# Recognition of a DUF2147 domain by a nanobody

A lysine stands on one strand of the target, a DUF2147 domain-containing protein from Pseudomonadota, just beyond a hairpin rich in valine and leucine. With its long hydrocarbon stem and charged tip, it offers a partner both nonpolar and polar contact. The binder is a 125-residue nanobody. All structures and outcomes here come from computer prediction, and none has been measured by experiment.

Target sequence: MLPTTALADGFFGAWARGDGIARVKVERCGAQICMTDTYIRPDVTSEKVGDKVIFDVKPQPDGTLSGSAYDPQRDLRFSVVVTIAGDRMTTKGCVLAVVCKSESWTRIR

Starting nanobody: QVQLVESGGGSVQAGGSLRLSCAASGTIGNIDAMGWFRQAPGKEREGVAALSTRDGRLYYADSVKGRFTVSLDNAKNTVYLQMNSLKPEDTALYYCAATPASAGWSSLRDIALYWGQGTQVTVSA

Residues are numbered sequentially along each chain, without an antibody numbering scheme. At the start, the nanobody's CDR2 loop meets the tip of the target's hairpin, Leu96 to Val98. CDR3 lies across the neighbouring strands, reaching that lysine, Lys101, and the target's acidic Asp37 and Glu47. Each step changes the nanobody and is compared with the working design, the best so far.

## CDR3 along the hairpin

The first step, T99D, replaces a threonine that rests against the target's Val99. It is predicted to be deleterious. The aspartate still touches Val99 but forms no salt bridge, and the backbone hydrogen bond from the binder's Trp105 to the target's Lys101 disappears. An uncompensated charge beside a nonpolar group is a plausible cost.

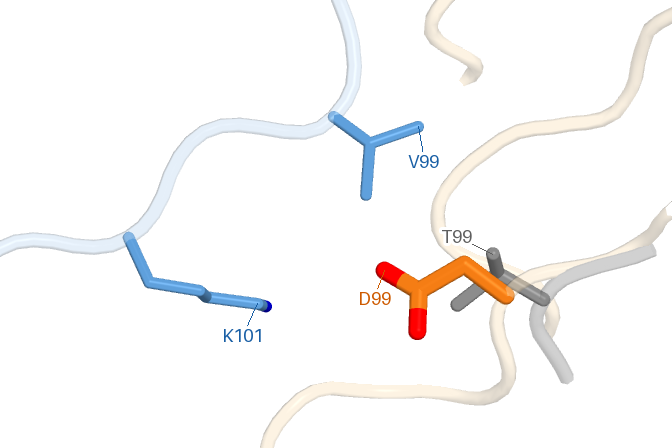
T99D near the target's Val99 and Lys101, with the old side chain in gray, the new one in orange and target residues in blue. In every panel, a dashed line is a polar contact in that particular model; the description keeps to bonds found in a majority of the models.

R57W, T99L and L113W come together. The old residues touch the target's Val98 (Arg57), Val99 (Thr99), and Leu76 and Val95 (Leu113). The modelled interface deteriorates severely, and no reliable binding arrangement emerges. The added bulk may be hard to accommodate, but no single change can be blamed.

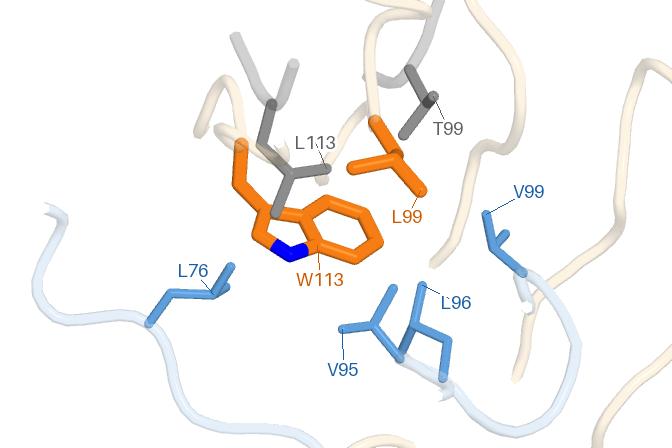
L113W and T99L with the target's Leu76, Val95, Leu96 and Val99.

L108F enlarges a leucine that contacts the target's Phe78, Gly93 and Lys101 and hydrogen-bonds to Arg74 through the backbone. The change is predicted to be neutral and is not kept. The ring extends to Cys94 and Val95, while the salt bridge from the binder's Arg45 to the target's Asp75 is lost. Gains and losses may simply cancel.

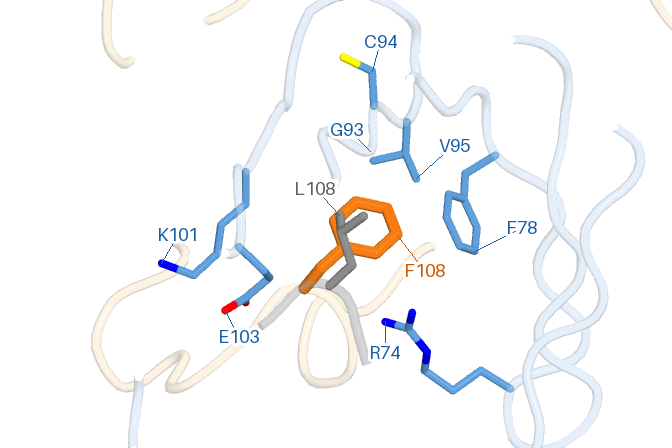
L108F among target residues including Phe78, Gly93, Val95 and Lys101.

A112L alters a CDR3 alanine that has no steady contact with the target. The modelled interface improves, and this variant becomes the working design. Leu112 settles against the target's Val95 and Val99, probably covering nonpolar surface that a methyl group cannot reach. Other contacts rearrange. The framework's salt bridges to Asp75 and Arg77 go, while the binder's Asp32 pairs with Lys101, Ala33 meets Val99, and Tyr59 meets Val98.

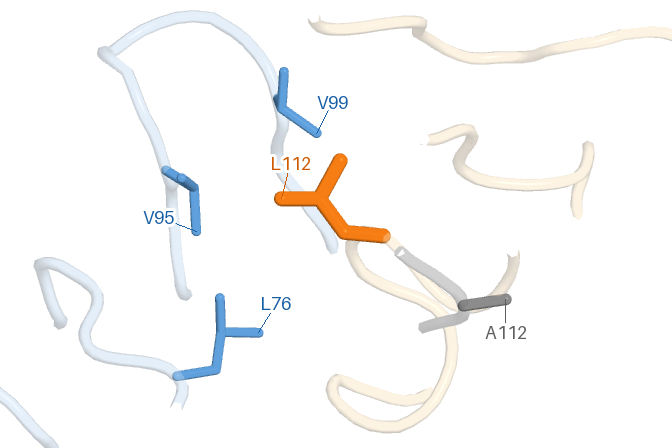
A112L beside the target's Leu76, Val95 and Val99.

## The surroundings of the target's Lys101 and Glu103

In the working design, the binder's Ser107 hydrogen-bonds to the target's Glu103. S107L is predicted to be strongly deleterious. The nanobody shifts, and the leucine lies against the target's Arg17 and Glu47. A hydrocarbon side chain cannot replace the hydroxyl's bond and seems poorly suited to these charged neighbours.

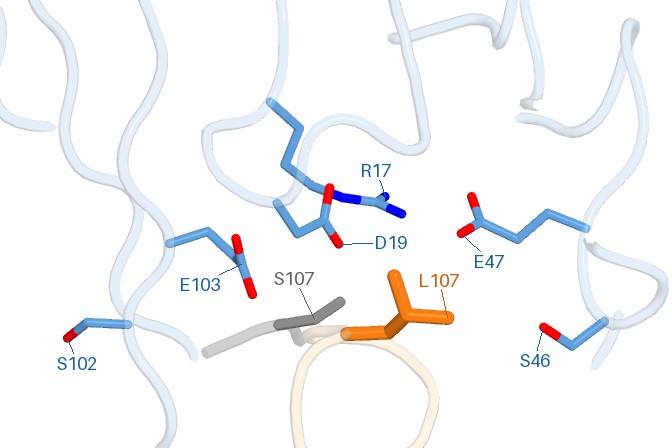
S107L near the target's Arg17, Asp19, Glu47 and Glu103.

The next step combines L108F, D110E and I111F. Leu108 now contacts the target's Gly93, Lys101 and Glu103, and Asp110 grazes Lys101. Ile111 sits against Gly93, Val95, Cys100 and Lys101, with a backbone hydrogen bond to Arg74. Together the changes make the modelled interface deteriorate. In a shifted pose, both rings find nonpolar partners, including Phe78, but the backbone bonds at 108 and 111 are gone. Glu110 pairs with Arg74 yet approaches the like-charged Glu47. The displacement may outweigh the new packing.

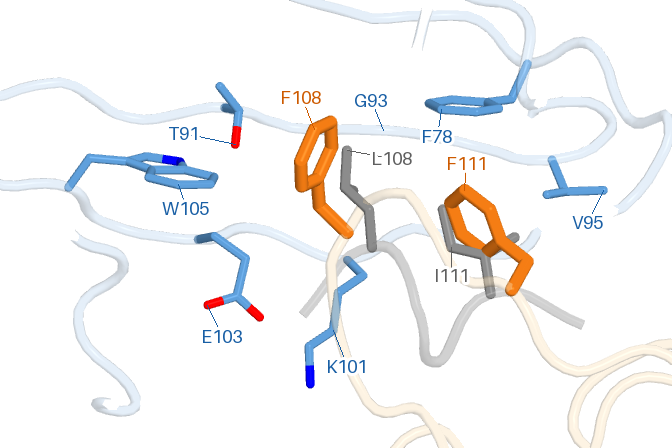
I111F and L108F with target residues including Phe78, Thr91, Val95 and Lys101.

Y59A, P100L and S107D are made together. Tyr59 covers the target's Leu96 and Val98, Pro100 has a backbone hydrogen bond to Lys101, and Ser107 bonds to Glu103. The prediction for this set is deleterious, and the pose moves. Ala59 only brushes the hairpin tip, Leu100 finds no lasting partner, and Asp107 lies near the target's Glu47, where repulsion is likely. Any of these could contribute.

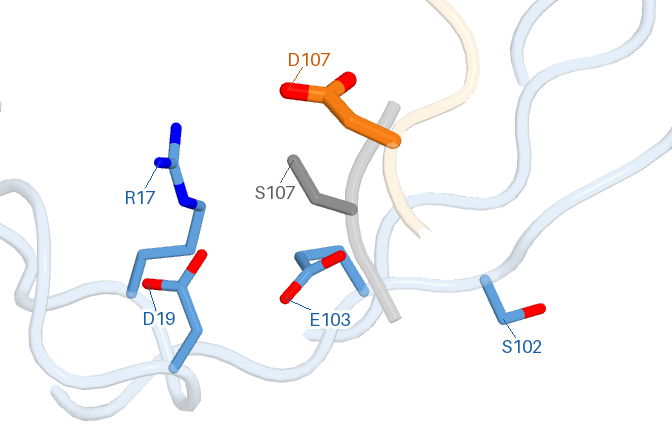
S107D with the target's Arg17, Asp19, Ser102 and Glu103.

S102G removes a binder side chain that hydrogen-bonds to the target's Lys101. The modelled interface deteriorates. Glycine makes no steady contact, the binder's Pro100 loses its bond to Lys101, and its Trp105 leaves the target's Gly18 and Asp19. A more flexible loop could explain why the losses spread beyond the changed residue.

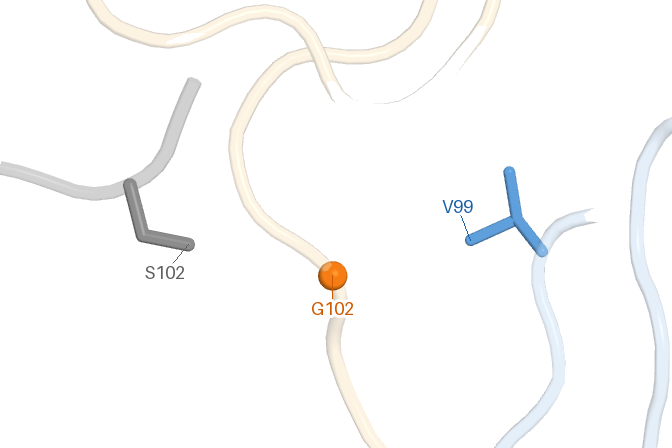
S102G near the target's Val99, with the old binder laid onto the new pose.

I111F is now tried alone, replacing the isoleucine that rests on the target's Gly93, Val95, Cys100 and Lys101. It is predicted to be highly deleterious. The ring reaches Leu76 and Phe78 but gives up Cys100 and the backbone bond to Arg74, and the binder's Asp32 parts from Lys101. With these binder neighbours, the larger side chain appears to fit only at the expense of polar contacts.

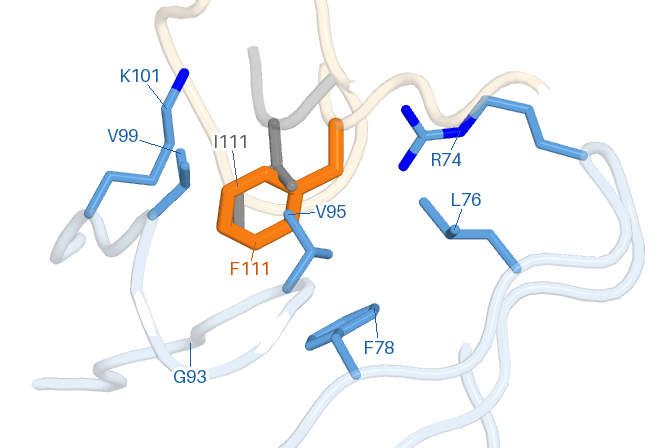
I111F among target residues including Arg74, Leu76, Phe78, Val95 and Lys101.

P100Y replaces the CDR3 proline whose backbone bonds to the target's Lys101. A large deterioration of the modelled interface follows. The tyrosine has no stable partner, the pose shifts, and the binder's Asp32, Ala33 and Tyr59 lose their contacts with Lys101, Val99 and Val98, respectively. Proline restricts the backbone and may help shape the loop, which would also fit the detachment of Leu100 earlier.

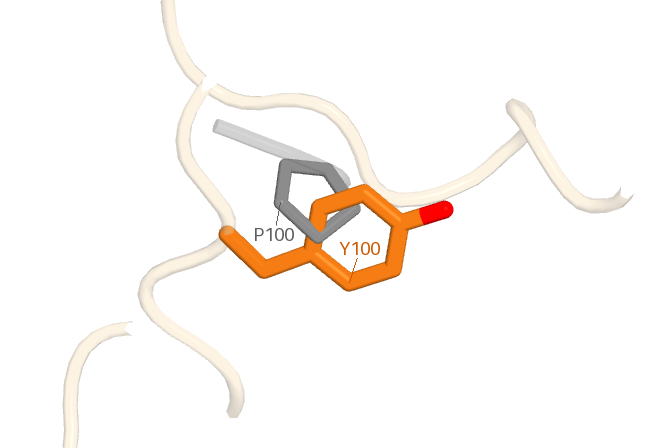
P100Y, with the old binder laid onto the new pose and no target residue close enough to be drawn.

## The hairpin tip and the strand surface

Y59V shortens the CDR2 residue that covers the target's Leu96 and Val98. The change is predicted to be strongly deleterious, leaving the nanobody without a well-defined placement. The tyrosine probably helps hold the hairpin tip. Size alone is an incomplete explanation, since the combination containing the still smaller Ala59 fares less badly.

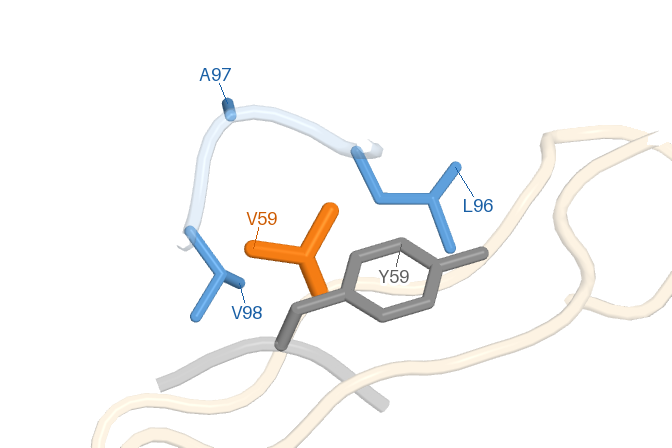
Y59V beside the target's Leu96, Ala97 and Val98.

I111S puts a small polar residue where isoleucine meets the target's Gly93, Val95, Cys100 and Lys101. The modelled interface deteriorates sharply. Serine retains only a glancing contact with Val95, and the nanobody moves. The likely cause is that this largely nonpolar patch is left uncovered.

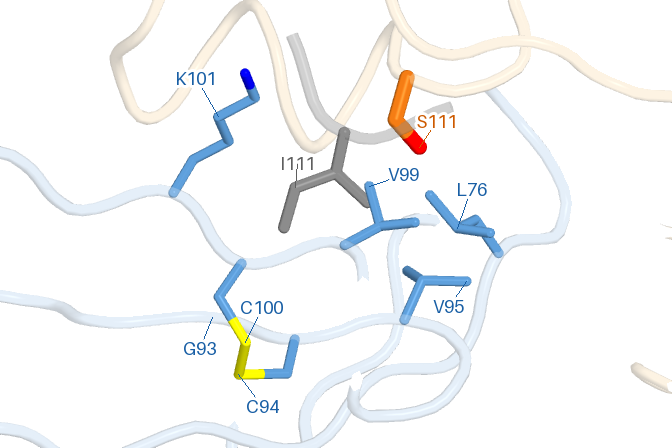
I111S with target residues including Gly93, Val95, Cys100 and Lys101.

Another step joins L58V, Y59F and I111T. Leu58 just reaches the target's Val98, Tyr59 lies on Leu96 and Val98, and Ile111 occupies the patch around Val95. The combination is predicted to be highly deleterious and yields no dependable pose. Threonine may share the shortcomings of serine at 111, but its effect cannot be separated from the CDR2 changes.

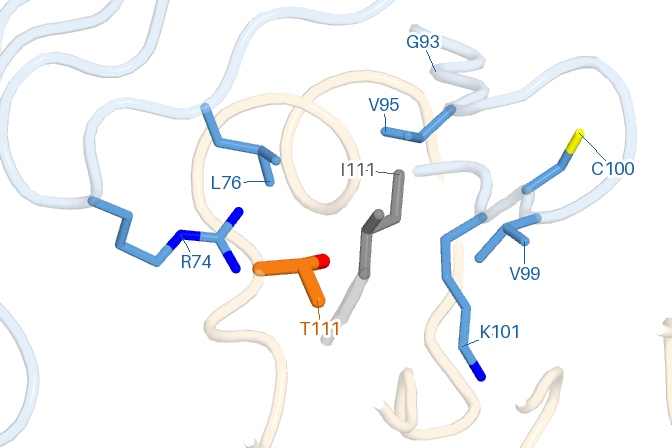
I111T near the target's Gly93, Val95, Cys100 and Lys101, with the variant laid onto the earlier design's pose.

## CDR3's charged partners and the hairpin's flank

W105Y, L108E and R109K alter the middle of CDR3. Trp105 touches the target's Gly18 and Asp19, Leu108 contacts Gly93, Lys101 and Glu103, and Arg109 forms salt bridges with Asp37, Glu47 and Asp71. Here the modelled interface deteriorates greatly. Tyr105 has no steady contact, and Glu108 brings a charge against Phe78 and Gly93. Lys109 keeps Asp37 and Glu47 but loses Asp71. Each is a possible cost, and their shares are unknown.

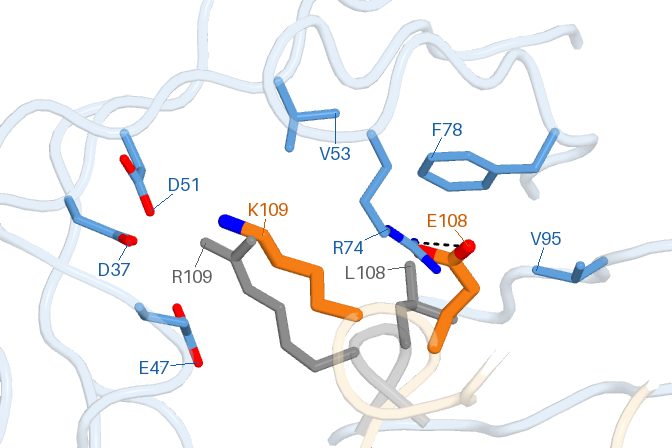
L108E and R109K with target residues including Asp37, Glu47, Arg74 and Phe78.

T99D, I111F and L113Y are then combined. In the working design, Thr99 leans on the target's Lys101, Ile111 fills the patch around Val95, and Leu113 grazes Arg74. The set is predicted to be beneficial, and all three changes enter the working design. Asp99 forms a salt bridge with Lys101, while the binder's Asp32 loses its own. Phe111 spans Phe78, Gly93, Cys94, Val95, Val99, Cys100 and Lys101, this time keeping the backbone bond to Arg74. Tyr113 remains marginal.

T99D alone in the starting design and I111F alone after A112L are both predicted to be deleterious, so context evidently matters. The aspartate may secure the lysine while the ring settles beside it, but no variant isolates that pairing or the role of Tyr113.

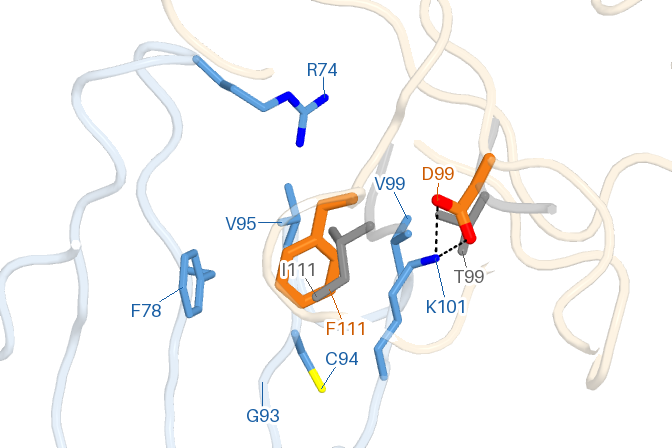
I111F and T99D with target residues including Arg74, Phe78, Val95, Val99 and Lys101.

S52F enlarges a CDR2 serine at the edge of the target's Val98. The modelled interface deteriorates. The ring does contact Val98, but the binder's Arg57 and Arg45 lose hydrogen bonds to the backbone of the target's Ala97 and Asp75, and Ala33 leaves Val99. The extra bulk probably unsettles its neighbours.

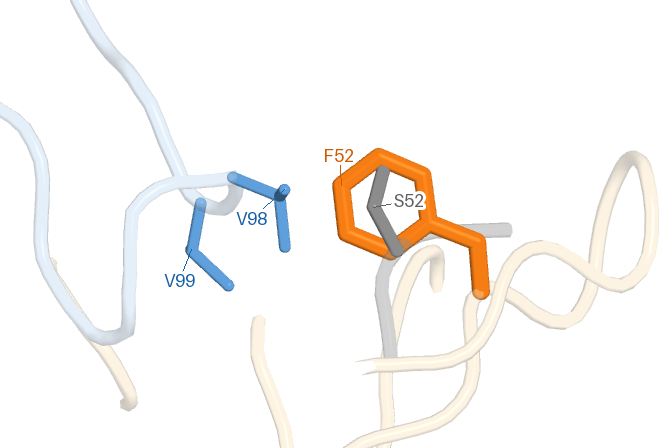
S52F beside the target's Val98 and Val99.

S106F, F111E and Y113L are introduced together. Ser106 skims the target's Lys101, Ser102 and Glu103, Phe111 covers the nonpolar patch, and Tyr113 lightly touches Arg74. The result is predicted to be severely deleterious, with no trustworthy pose. A carboxylate in place of the ring at 111 is the likeliest culprit, although it is not tested alone.

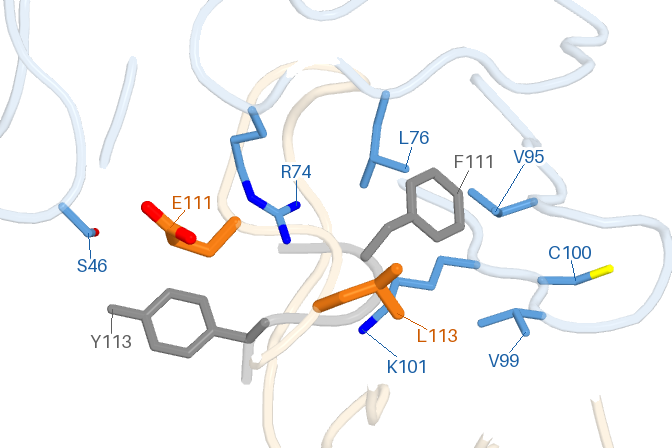
F111E and Y113L near the target's Arg74, Leu76, Val95 and Lys101, with the variant laid onto the earlier design's pose.

## The interface as a whole

The best design carries T99D, I111F, A112L and L113Y. Its modelled interface improves greatly on the starting one, though confidence in it is only moderate.

Final nanobody: QVQLVESGGGSVQAGGSLRLSCAASGTIGNIDAMGWFRQAPGKEREGVAALSTRDGRLYYADSVKGRFTVSLDNAKNTVYLQMNSLKPEDTALYYCAADPASAGWSSLRDFLYYWGQGTQVTVSA

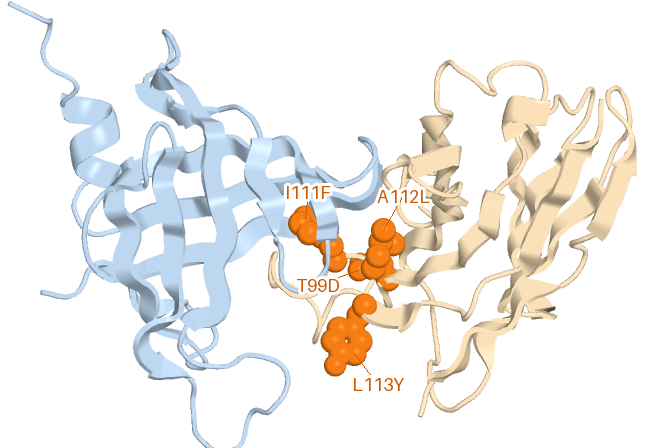
The whole final complex, with the target in pale blue, the binder in pale orange and the side chains that differ from the start as orange spheres.

The predictions favor nonpolar cover for the target's strands around Phe78, Gly93, Val95 and Val99. Leucine at binder position 112 has the clearest individual support. Position 108 accepts leucine or, in the starting design, phenylalanine. Position 111 suits isoleucine, or phenylalanine when accompanied by Asp99 and Tyr113 and when its backbone bond to the target's Arg74 survives.

Around this core, the favored designs give the target's polar groups complementary partners: the binder's Asp99 for Lys101 in the final combination, Ser107 for Glu103, and Arg109 for Asp37 and Glu47. They also keep the binder's Tyr59 on the hairpin tip and its Pro100 and Ser102 in CDR3.

The predictions disfavor small polar or charged residues at binder position 111, leucine at 107, valine at 59, a bulky ring at 52 or 100, and glycine at 102. Added bulk looks most useful where it reaches uncovered nonpolar surface without displacing the nearby backbone hydrogen bonds.